# Redesigning a minibinder for a Pyrobaculum triphosphatase

The target is the probable inosine/xanthosine triphosphatase from Pyrobaculum neutrophilum.

Target sequence: MKVAVASRNPNKVRAVEEAYRLFGIPARVSSVDKPPSLPPQPVGLEAVVAGAVERAKAALAAAGEAEHGVGIEAGALEAGGRHLDVTVAAVADRGGLVTLGFGPAFQIPDVFLGDVLRGVELGVLAERHFGKAAVGYREGIIGLLTRGRVTRLDLNVVAVAMALVPRLPANAQLYRFWKTAP

Starting binder: EEYTLEDFLRERREKSARGEEDGKEAFWALLDFISEANLSGRSFSPEREAELERVADALYADWLREEEDNQ

A model of the two together, with the target as the first chain:
């Protein structure tokens, strides 16, 4: 299966490869540029979902032989009186179906929260806080916060895997959009 | 109160010489040192920031080699 990802970030490409491999789906993953007008730090769950969906559709449009377009987006949401970073993946196909998956969310550090809500990217804030020493570390702020125990790659893999659940052959009759209605 | 970058680096070298700290542990110790300094309102000169970056890159490289050896 040919799969396109709207990101040049190697972690996002690898996350798609690992998620498809998890379910035994043979995939040949290519990267394309992300849509040019996406905000660097989406704020609000609907904005994060919209960004993931826009990336998925753009990937499919840019890669004419791809069967799936995948978008992965992270951003801020408010839940339970707290602010969290959530990862969202979207998978789009040529039939026009989009399926969604969420990765794990984690609570945004208070020292960064004001800037995140103004749309400043968490990666920029991590660099400000840890200095240039963090520049070489590639697993995002979650990796810095967990001392490498949980990585941005881990979050992205889970998000994509969840977006694939409705597309697994064993689940075909469980989801309405696969059924031919009378 | 004056726990300096040089004090930090000396401690790391001593622990490494005794086999008490690997590259991964030293890398996270450096980031903890920088984080605490930032939260305390301490700033580093551009020369100090460049030194911190070089030390971090070297420790991260040590860590990555250790991960490869453990595969």
């Amino acid at each position: 299966m040919k799969v396109a990802v709207a990101s040049r970030n190697p972690n996002k490409v690898r996350a798609v490869e690992e998620a498809y491999r998890l379910f035994g789906i043979p995939a040949r993953v290519s990267s394309v540029d992300k849509p040019p007008s996406l905000p660097p730090q989406p704020v609000g769950l609907e904005a994060v979902v919209a960004g993931a969906v826009e990336r998925a559709k753009a990937a499919l449009a840019a890669a004419g032989e791809a069967e799936h377009g995948v978008g992965i987006e992270a951003g801020a949401l408010e839940a339970g009186g707290r602010h969290l970073d959530v990862t969202v993946a979207a998978v789009a196909d040529r039939g026009g179906l989009v399926t969604l998956g969420f990765g794990p969310a984690f609570q945004i550090p208070d020292v960064f929260l004001g800037d995140v809500l103004r749309g400043v990217e968490l990666g920029v804030l991590a660099e400000r806080h840890f200095g240039k020493a963090a520049v070489g570390y590639r697993e995002g702020i979650i990796g810095l916060l967990t001392r490498g125990r949980v990585t941005r790659l881990d979050l992205n893999v889970v998000a994509v895997a969840m977006a694939l659940v409705p597309r697994l052959p064993a689940n075909a009759q469980l989801y309405r959009f696969w059924k031919t209605a009378p | 109160e004056e726990y300096t970058l040089e004090d930090f680096l000396r401690e790391r070298r001593e622990k490494s010489a005794r086999g008490e700290e690997d590259g991964k542990e030293a890398f996270w110790a450096l980031l903890d040192f920088i984080s605490e300094a930032n939260l305390s309102g301490r700033s580093f000169s551009p020369e100090r920031e460049a030194e911190l970056e070089r030390v971090a890159d070297a420790l991260y490289a040590d860590w990555l080699r250790e991960e490869e050896d453990n595969q």

Every structure here is a computer model, and every effect on binding is predicted from those models rather than measured.

## Ser35→Thr

Problem: Does Ser35→Thr, in the binder's second helix, improve complementarity with the target?

Solution: No, predicted binding worsens. Ser35 hydrogen-bonds to target His129 and rests against target Phe130, whereas the threonine candidate cannot be placed reliably on the target. The added methyl group may crowd a tight spot. The starting design remains the incumbent, the best so far, on which the next candidate is built.

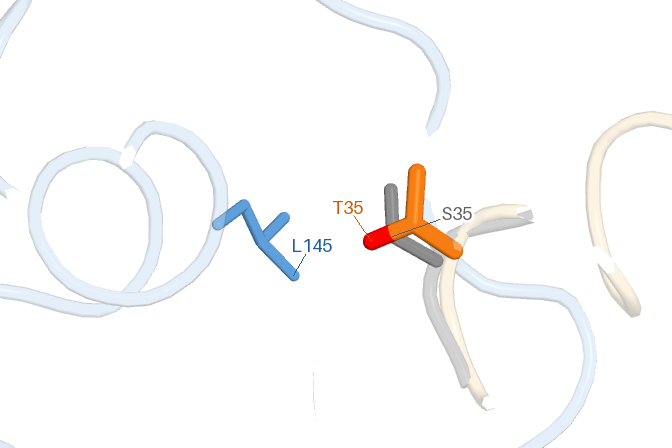
Ser35→Thr near target Leu145, with the old binder laid onto the new pose, the old side chain in gray, the new one in orange and the target in blue. The close-ups each come from a single predicted structure, whose polar contacts are dashed; some don't hold up in repeat predictions, and the text doesn't count them.

## Ser35→His, Leu39→Ser and Tyr60→Phe

Problem: How should a candidate with Ser35→His, Leu39→Ser and Tyr60→Phe rank against the incumbent?

Solution: Below it in predicted binding. In the incumbent, Ser35 and Leu39 both meet target His129, while Tyr60, on the third helix, lies against target Gly136 and Tyr137. The candidate has no convincing bound arrangement. Extra bulk at 35 or lost hydrophobic contact at 39 could be responsible, and all three mutations are dropped.

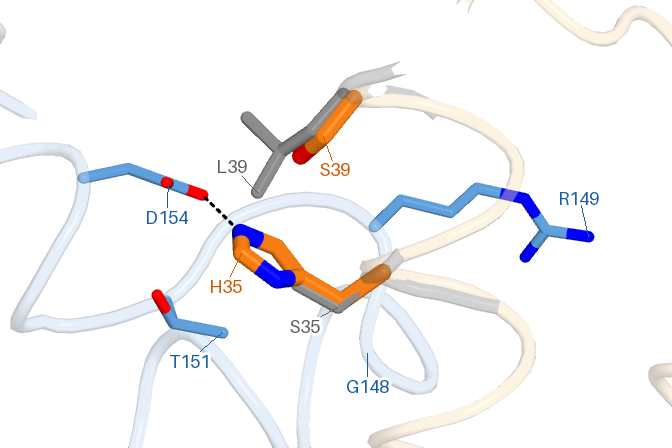
Ser35→His and Leu39→Ser with target Gly148, Arg149, Thr151 and Asp154, the old binder overlaid on the new pose.

## Tyr60→Phe

Problem: Tyr60→Phe on its own: keep or toss?

Solution: Either, as predicted binding is about the same, so the incumbent stays. Phe60 still touches target Gly136 but no longer Tyr137, and binder Asn38 loses its hydrogen bond to target His129. The tyrosine's hydroxyl appears dispensable in this background, which suggests that the previous setback involved the other mutations.

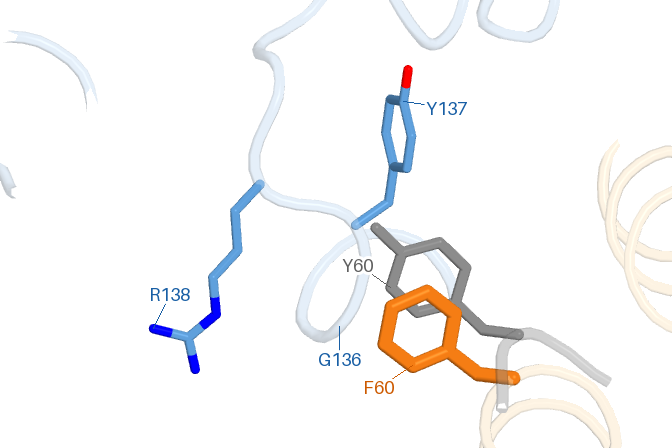
Tyr60→Phe beside target Gly136, Tyr137 and Arg138.

## Leu31→Val, Ser35→Gln and Leu39→Gln

Problem: What happens to binding when the binder carries Leu31→Val, Ser35→Gln and Leu39→Gln?

Solution: It is predicted to deteriorate, and the incumbent stands. The original residues line one face of the second helix, with Leu31 on target Ala133 and the other two at target His129. Valine shortens the reach at 31, while glutamine enlarges 35 and makes 39 polar. Any of these could spoil the fit, but the new complex is too uncertain to say which.

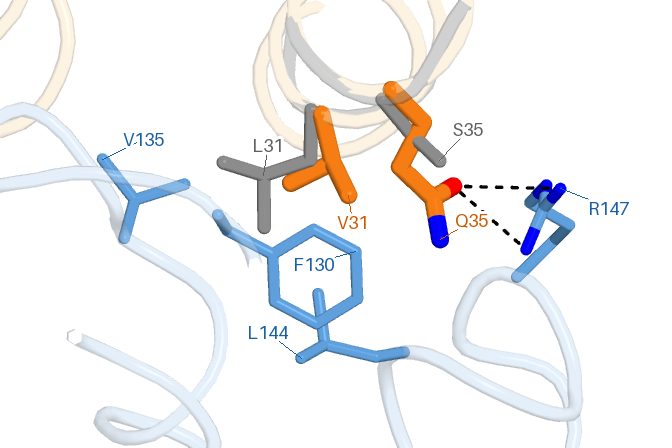
Ser35→Gln and Leu31→Val with target Phe130, Val135, Leu144 and Arg147, the old binder superimposed on the new pose.

## Ser35→Asn, Glu53→Asp and Trp63→Asn

Problem: Would Ser35→Asn, Glu53→Asp and Trp63→Asn count as affinity maturation?

Solution: No, they erode predicted affinity and are discarded. On the incumbent's third helix, Glu53 meets target Lys132 and Trp63 leans on target Tyr137. The candidate finds no dependable placement. Removing a broad aromatic surface is a plausible cause, as is putting yet another larger residue at 35.

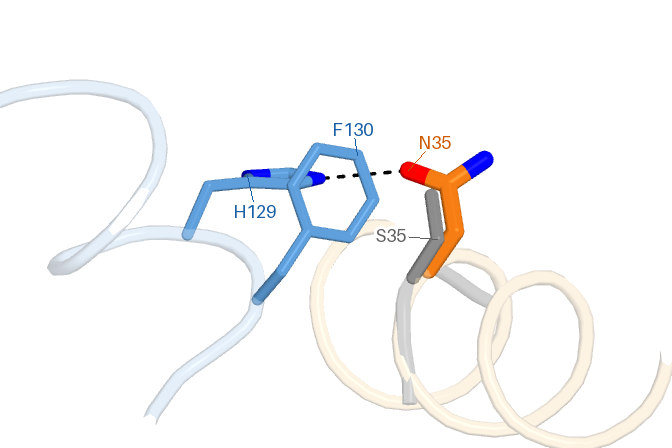
Ser35→Asn with target His129 and Phe130.

## Glu53→Lys

Problem: I need a binder at least as good as the incumbent. Does Glu53→Lys clear that bar?

Solution: Yes, and it is predicted to surpass it slightly. Lys53 lies against target Lys132 just as the glutamate did, and binder Glu49 gains a hydrogen bond to that residue's backbone. Charge alone would argue against pairing two lysines, so the contact may rely on the hydrocarbon part of the side chain. This candidate becomes the incumbent.

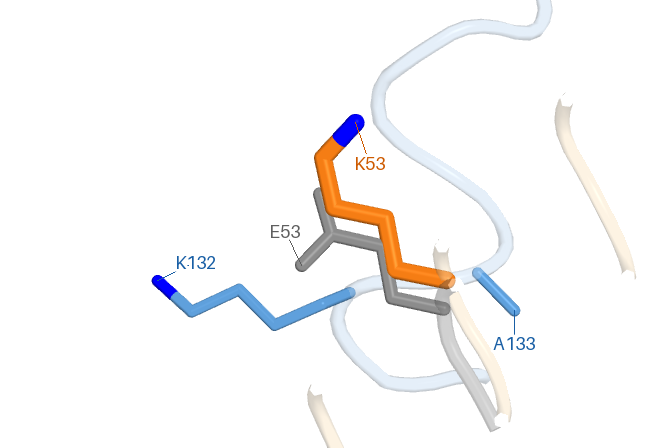
Glu53→Lys beside target Lys132 and Ala133.

## Phe27→Lys and Asn38→Leu

Problem: Do Phe27→Lys and Asn38→Leu improve the fit at the interface?

Solution: No, predicted binding is far worse, and neither is kept. On the second helix, Phe27 touches target Tyr137 and Asn38 touches target His129. After the mutations, the binder's position is unresolved. Trading an aromatic ring for a flexible, charged chain may be costly, and leucine lacks asparagine's polar amide, but the two effects cannot be separated.

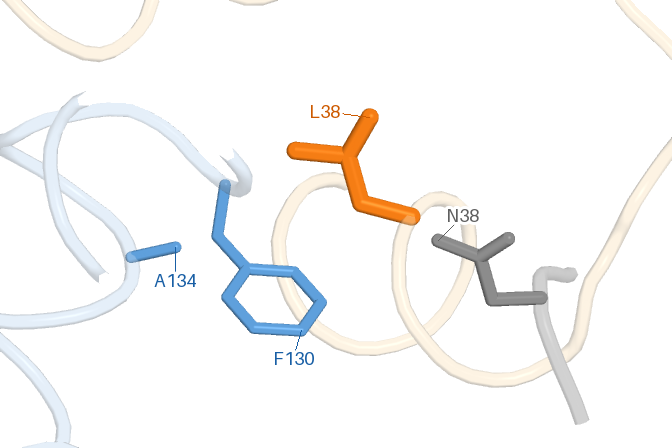
Asn38→Leu with target Phe130 and Ala134, the old binder laid over the new pose.

## Phe27→Tyr, Trp28→Phe and Ser35→Ala

Problem: Where does a candidate with Phe27→Tyr, Trp28→Phe and Ser35→Ala rank against the incumbent?

Solution: Above it in predicted binding, so all three are carried forward. Tyr27 keeps the contact with target Tyr137. Phe28 covers target Tyr137, Leu144, Arg147 and Gly148 as tryptophan did, though without the hydrogen bond to the Arg147 backbone. Ala35 gives up serine's hydrogen bond and nestles against target His129 and Phe130.

Elsewhere, binder Lys24 and Tyr60 gain hydrogen bonds to the backbones of target Gly148 and Arg138, respectively. Smaller side chains at 28 and 35 may let the helices seat better, although no single mutation can take the credit.

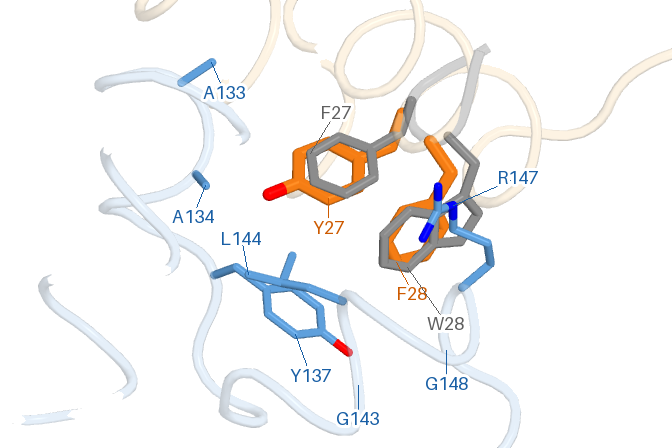
Trp28→Phe and Phe27→Tyr among target residues including Ala133, Tyr137, Leu144, Arg147 and Gly148.

## Asp7→Glu, Lys15→Ala and Ser40→Ala

Problem: Asp7→Glu, Lys15→Ala and Ser40→Ala: keep or toss, binding-wise?

Solution: Toss, because computed binding worsens. Positions 7 and 15 are on the first helix and 40 is on the second, and none steadily touches the target before or after. Even so, the new hydrogen bonds from binder Lys24 and Tyr60 vanish, and Leu31 loses contact with target Phe130. The contacts do not explain how these mutations reach the interface.

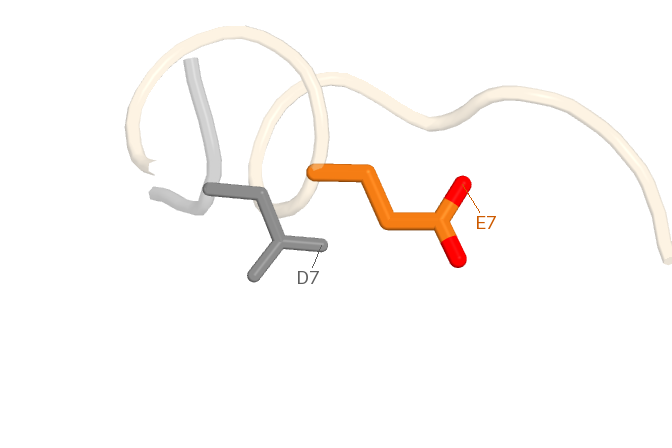
Asp7→Glu, with no target residue close enough to draw.

## Leu52→Gln and Ala56→Gly

Problem: How does binding respond to Leu52→Gln and Ala56→Gly on the third helix?

Solution: It is predicted to improve, making this the new incumbent. Leu52 only grazes target Ala133, and Gln52 brushes target Gly131, Lys132 and Ala133. Ala56 sits against Ala133, whereas Gly56 makes only faint contact.

The clearer gains are on the second helix: Tyr27 now hydrogen-bonds to the backbone of target Ala133, and Leu30 settles against that residue. Lys24 moves its backbone hydrogen bond from target Gly148 to Arg147, while Phe28 leaves target Tyr137. Removing the methyl at 56 may let Ala133 sit deeper between the helices, but neither mutation is tested alone.

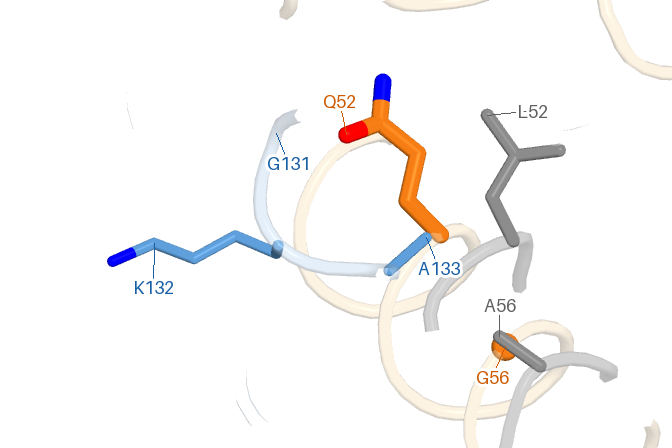
Leu52→Gln and Ala56→Gly beside target Gly131, Lys132 and Ala133.

## Lys24→Glu

Problem: Is Lys24→Glu an affinity-maturing mutation?

Solution: No, predicted affinity stays about flat, and Lys24 is retained. Glutamate cannot donate lysine's hydrogen bond to the backbone of target Arg147, and instead forms a salt bridge with target Arg149. Binder Phe28 picks up target Tyr137 and Gly148, while Glu49 and Trp63 lose target Lys132 and Gly148, respectively. The gains and losses seem to cancel.

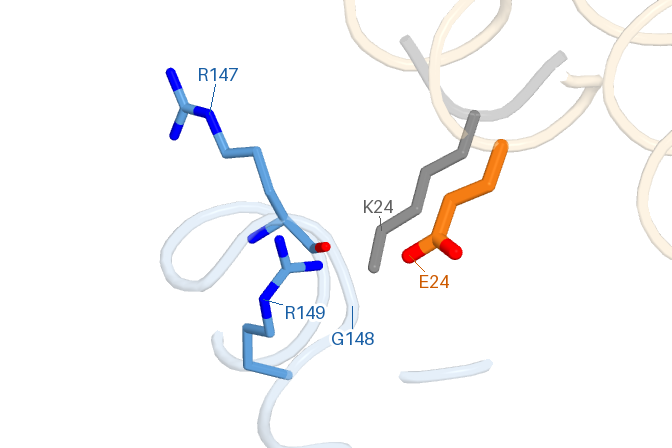
Lys24→Glu with target Arg147, Gly148 and Arg149.

## Glu21→Leu and Lys24→Glu

Problem: Does a candidate with Glu21→Leu and Lys24→Glu at least match the incumbent?

Solution: No, its predicted binding falls short, and it is set aside. Glu24 again pairs with target Arg149, Lys53 gains target Val135, and Trp63 loses target Gly148. Since Lys24→Glu alone is about neutral, adding Leu21 looks responsible. This binder loop position makes no steady target contact with either side chain, so the reason is unclear.

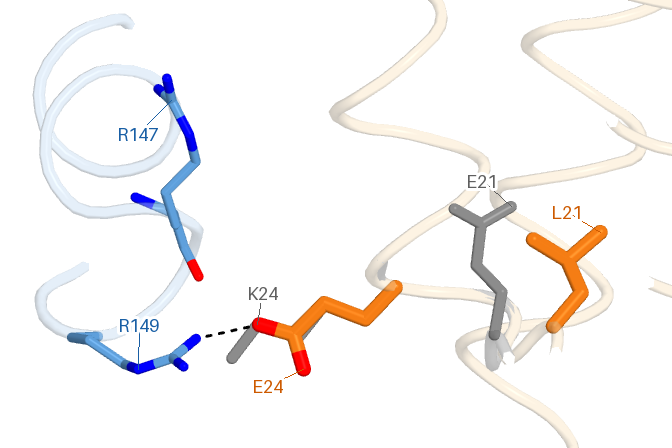
Lys24→Glu and Glu21→Leu with target Arg147 and Arg149.

## Glu36→Leu

Problem: Does Glu36→Leu make the binder more complementary to the target?

Solution: No, modelled binding is essentially unchanged, and the incumbent stays. Neither residue at this second-helix position holds a target contact. Other contacts shuffle: Phe28 gains target Tyr137 and Gly148, for example, while Lys24 and Asn38 lose hydrogen bonds to the backbones of target Arg147 and Arg128. The leucine presumably has no target surface to bury itself against.

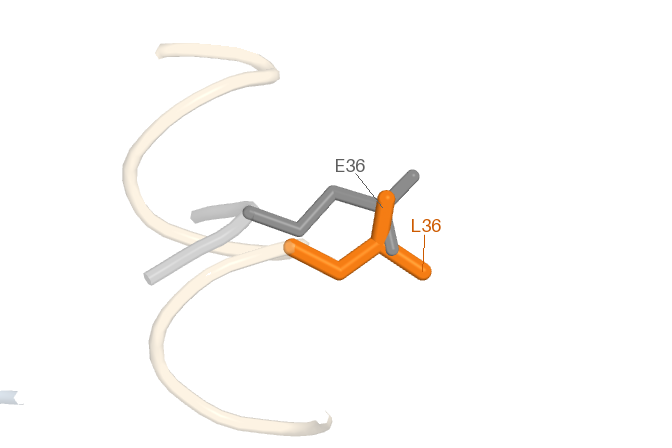
Glu36→Leu, with no target residue near enough to show.

## Phe28→Asp and Ile34→Leu

Problem: How should Phe28→Asp with Ile34→Leu be ranked against the incumbent?

Solution: Far below it in predicted binding, so both are dropped. Phe28 covers target Leu144 and Arg147, Ile34 meets target Phe130, and the candidate yields no trustworthy complex. Aspartate might look like a partner for arginine, but it is a poor substitute for a ring lying against leucine. That is a likely cause, although the altered branching at 34 may contribute.

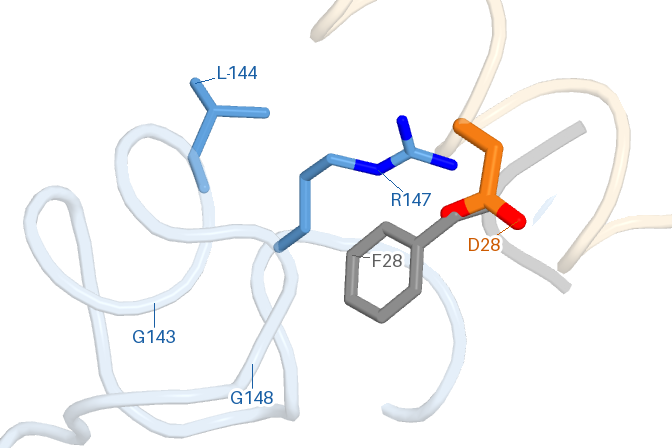
Phe28→Asp with target Gly143, Leu144, Arg147 and Gly148.

## Tyr27→Phe and Leu30→Phe

Problem: Tyr27→Phe and Leu30→Phe: keep or toss?

Solution: Toss, as binding is predicted to be far worse. Phe27 still meets target Tyr137 but lacks the hydroxyl for the hydrogen bond to the backbone of target Ala133. Phe30 touches Ala133 as leucine did. Lys24 shifts back to target Gly148, and Phe28 and Leu31 lose target Leu144 and Phe130, respectively. The missing bond, the bulkier residue at 30, or both may unseat the helix.

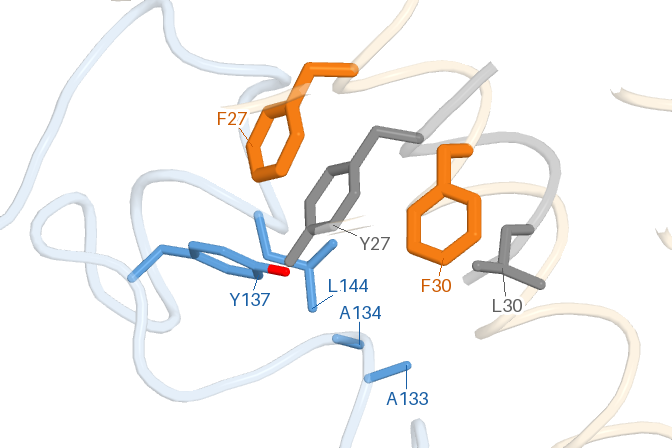
Tyr27→Phe and Leu30→Phe with target Ala133, Ala134, Tyr137 and Leu144.

## The resulting design

The best design carries Phe27→Tyr, Trp28→Phe, Ser35→Ala, Leu52→Gln, Glu53→Lys and Ala56→Gly. It is predicted to bind far better than the starting design, with moderate confidence in the modelled interface.

Final binder: EEYTLEDFLRERREKSARGEEDGKEAYFALLDFIAEANLSGRSFSPEREAEQKRVGDALYADWLREEEDNQ

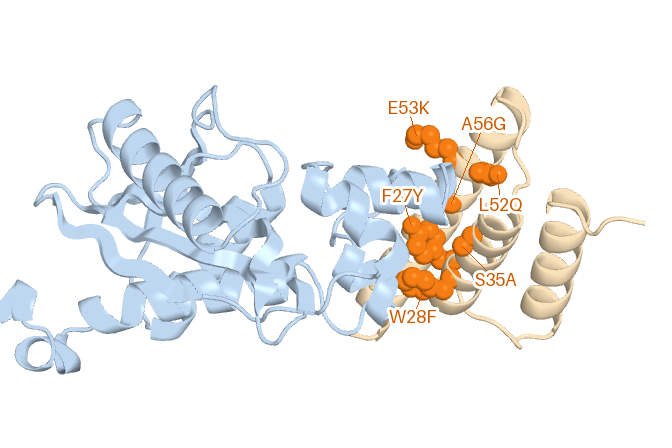
The whole final complex, with the target in pale blue, the binder in pale orange and the side chains that differ from the start as orange spheres.

## What this target wants from a binder

The predictions favor a largely hydrophobic face on the binder's second helix. Tyr27 offers a ring to target Tyr137 and a hydroxyl to the backbone of target Ala133, while Phe28 covers target Leu144 and Arg147. Leu30, Leu31, Ile34 and Leu39 line the target stretch from His129 to Ala134. Position 35 appears to need a small residue such as alanine, since every candidate with something larger than serine there fares worse. Two polar residues complete the face: Asp32 forms a salt bridge with target Arg147, and Asn38 bonds to the backbone of target Arg128 and His129.

On the third helix, the favored design has aromatic rings at 60 and 63 around target Tyr137, lysine at 53 beside target Lys132, and Gln52 with Gly56 near target Ala133. Back on the second helix, position 24 accepts lysine or glutamate, each with its own partner.

The predictions argue against bulk at 35 and, on the less direct evidence of combined mutations, against charges replacing the rings at 27 or 28 and against pairing Phe27 with Phe30. Mutations at positions with no target contact bring no predicted gain, and some do harm.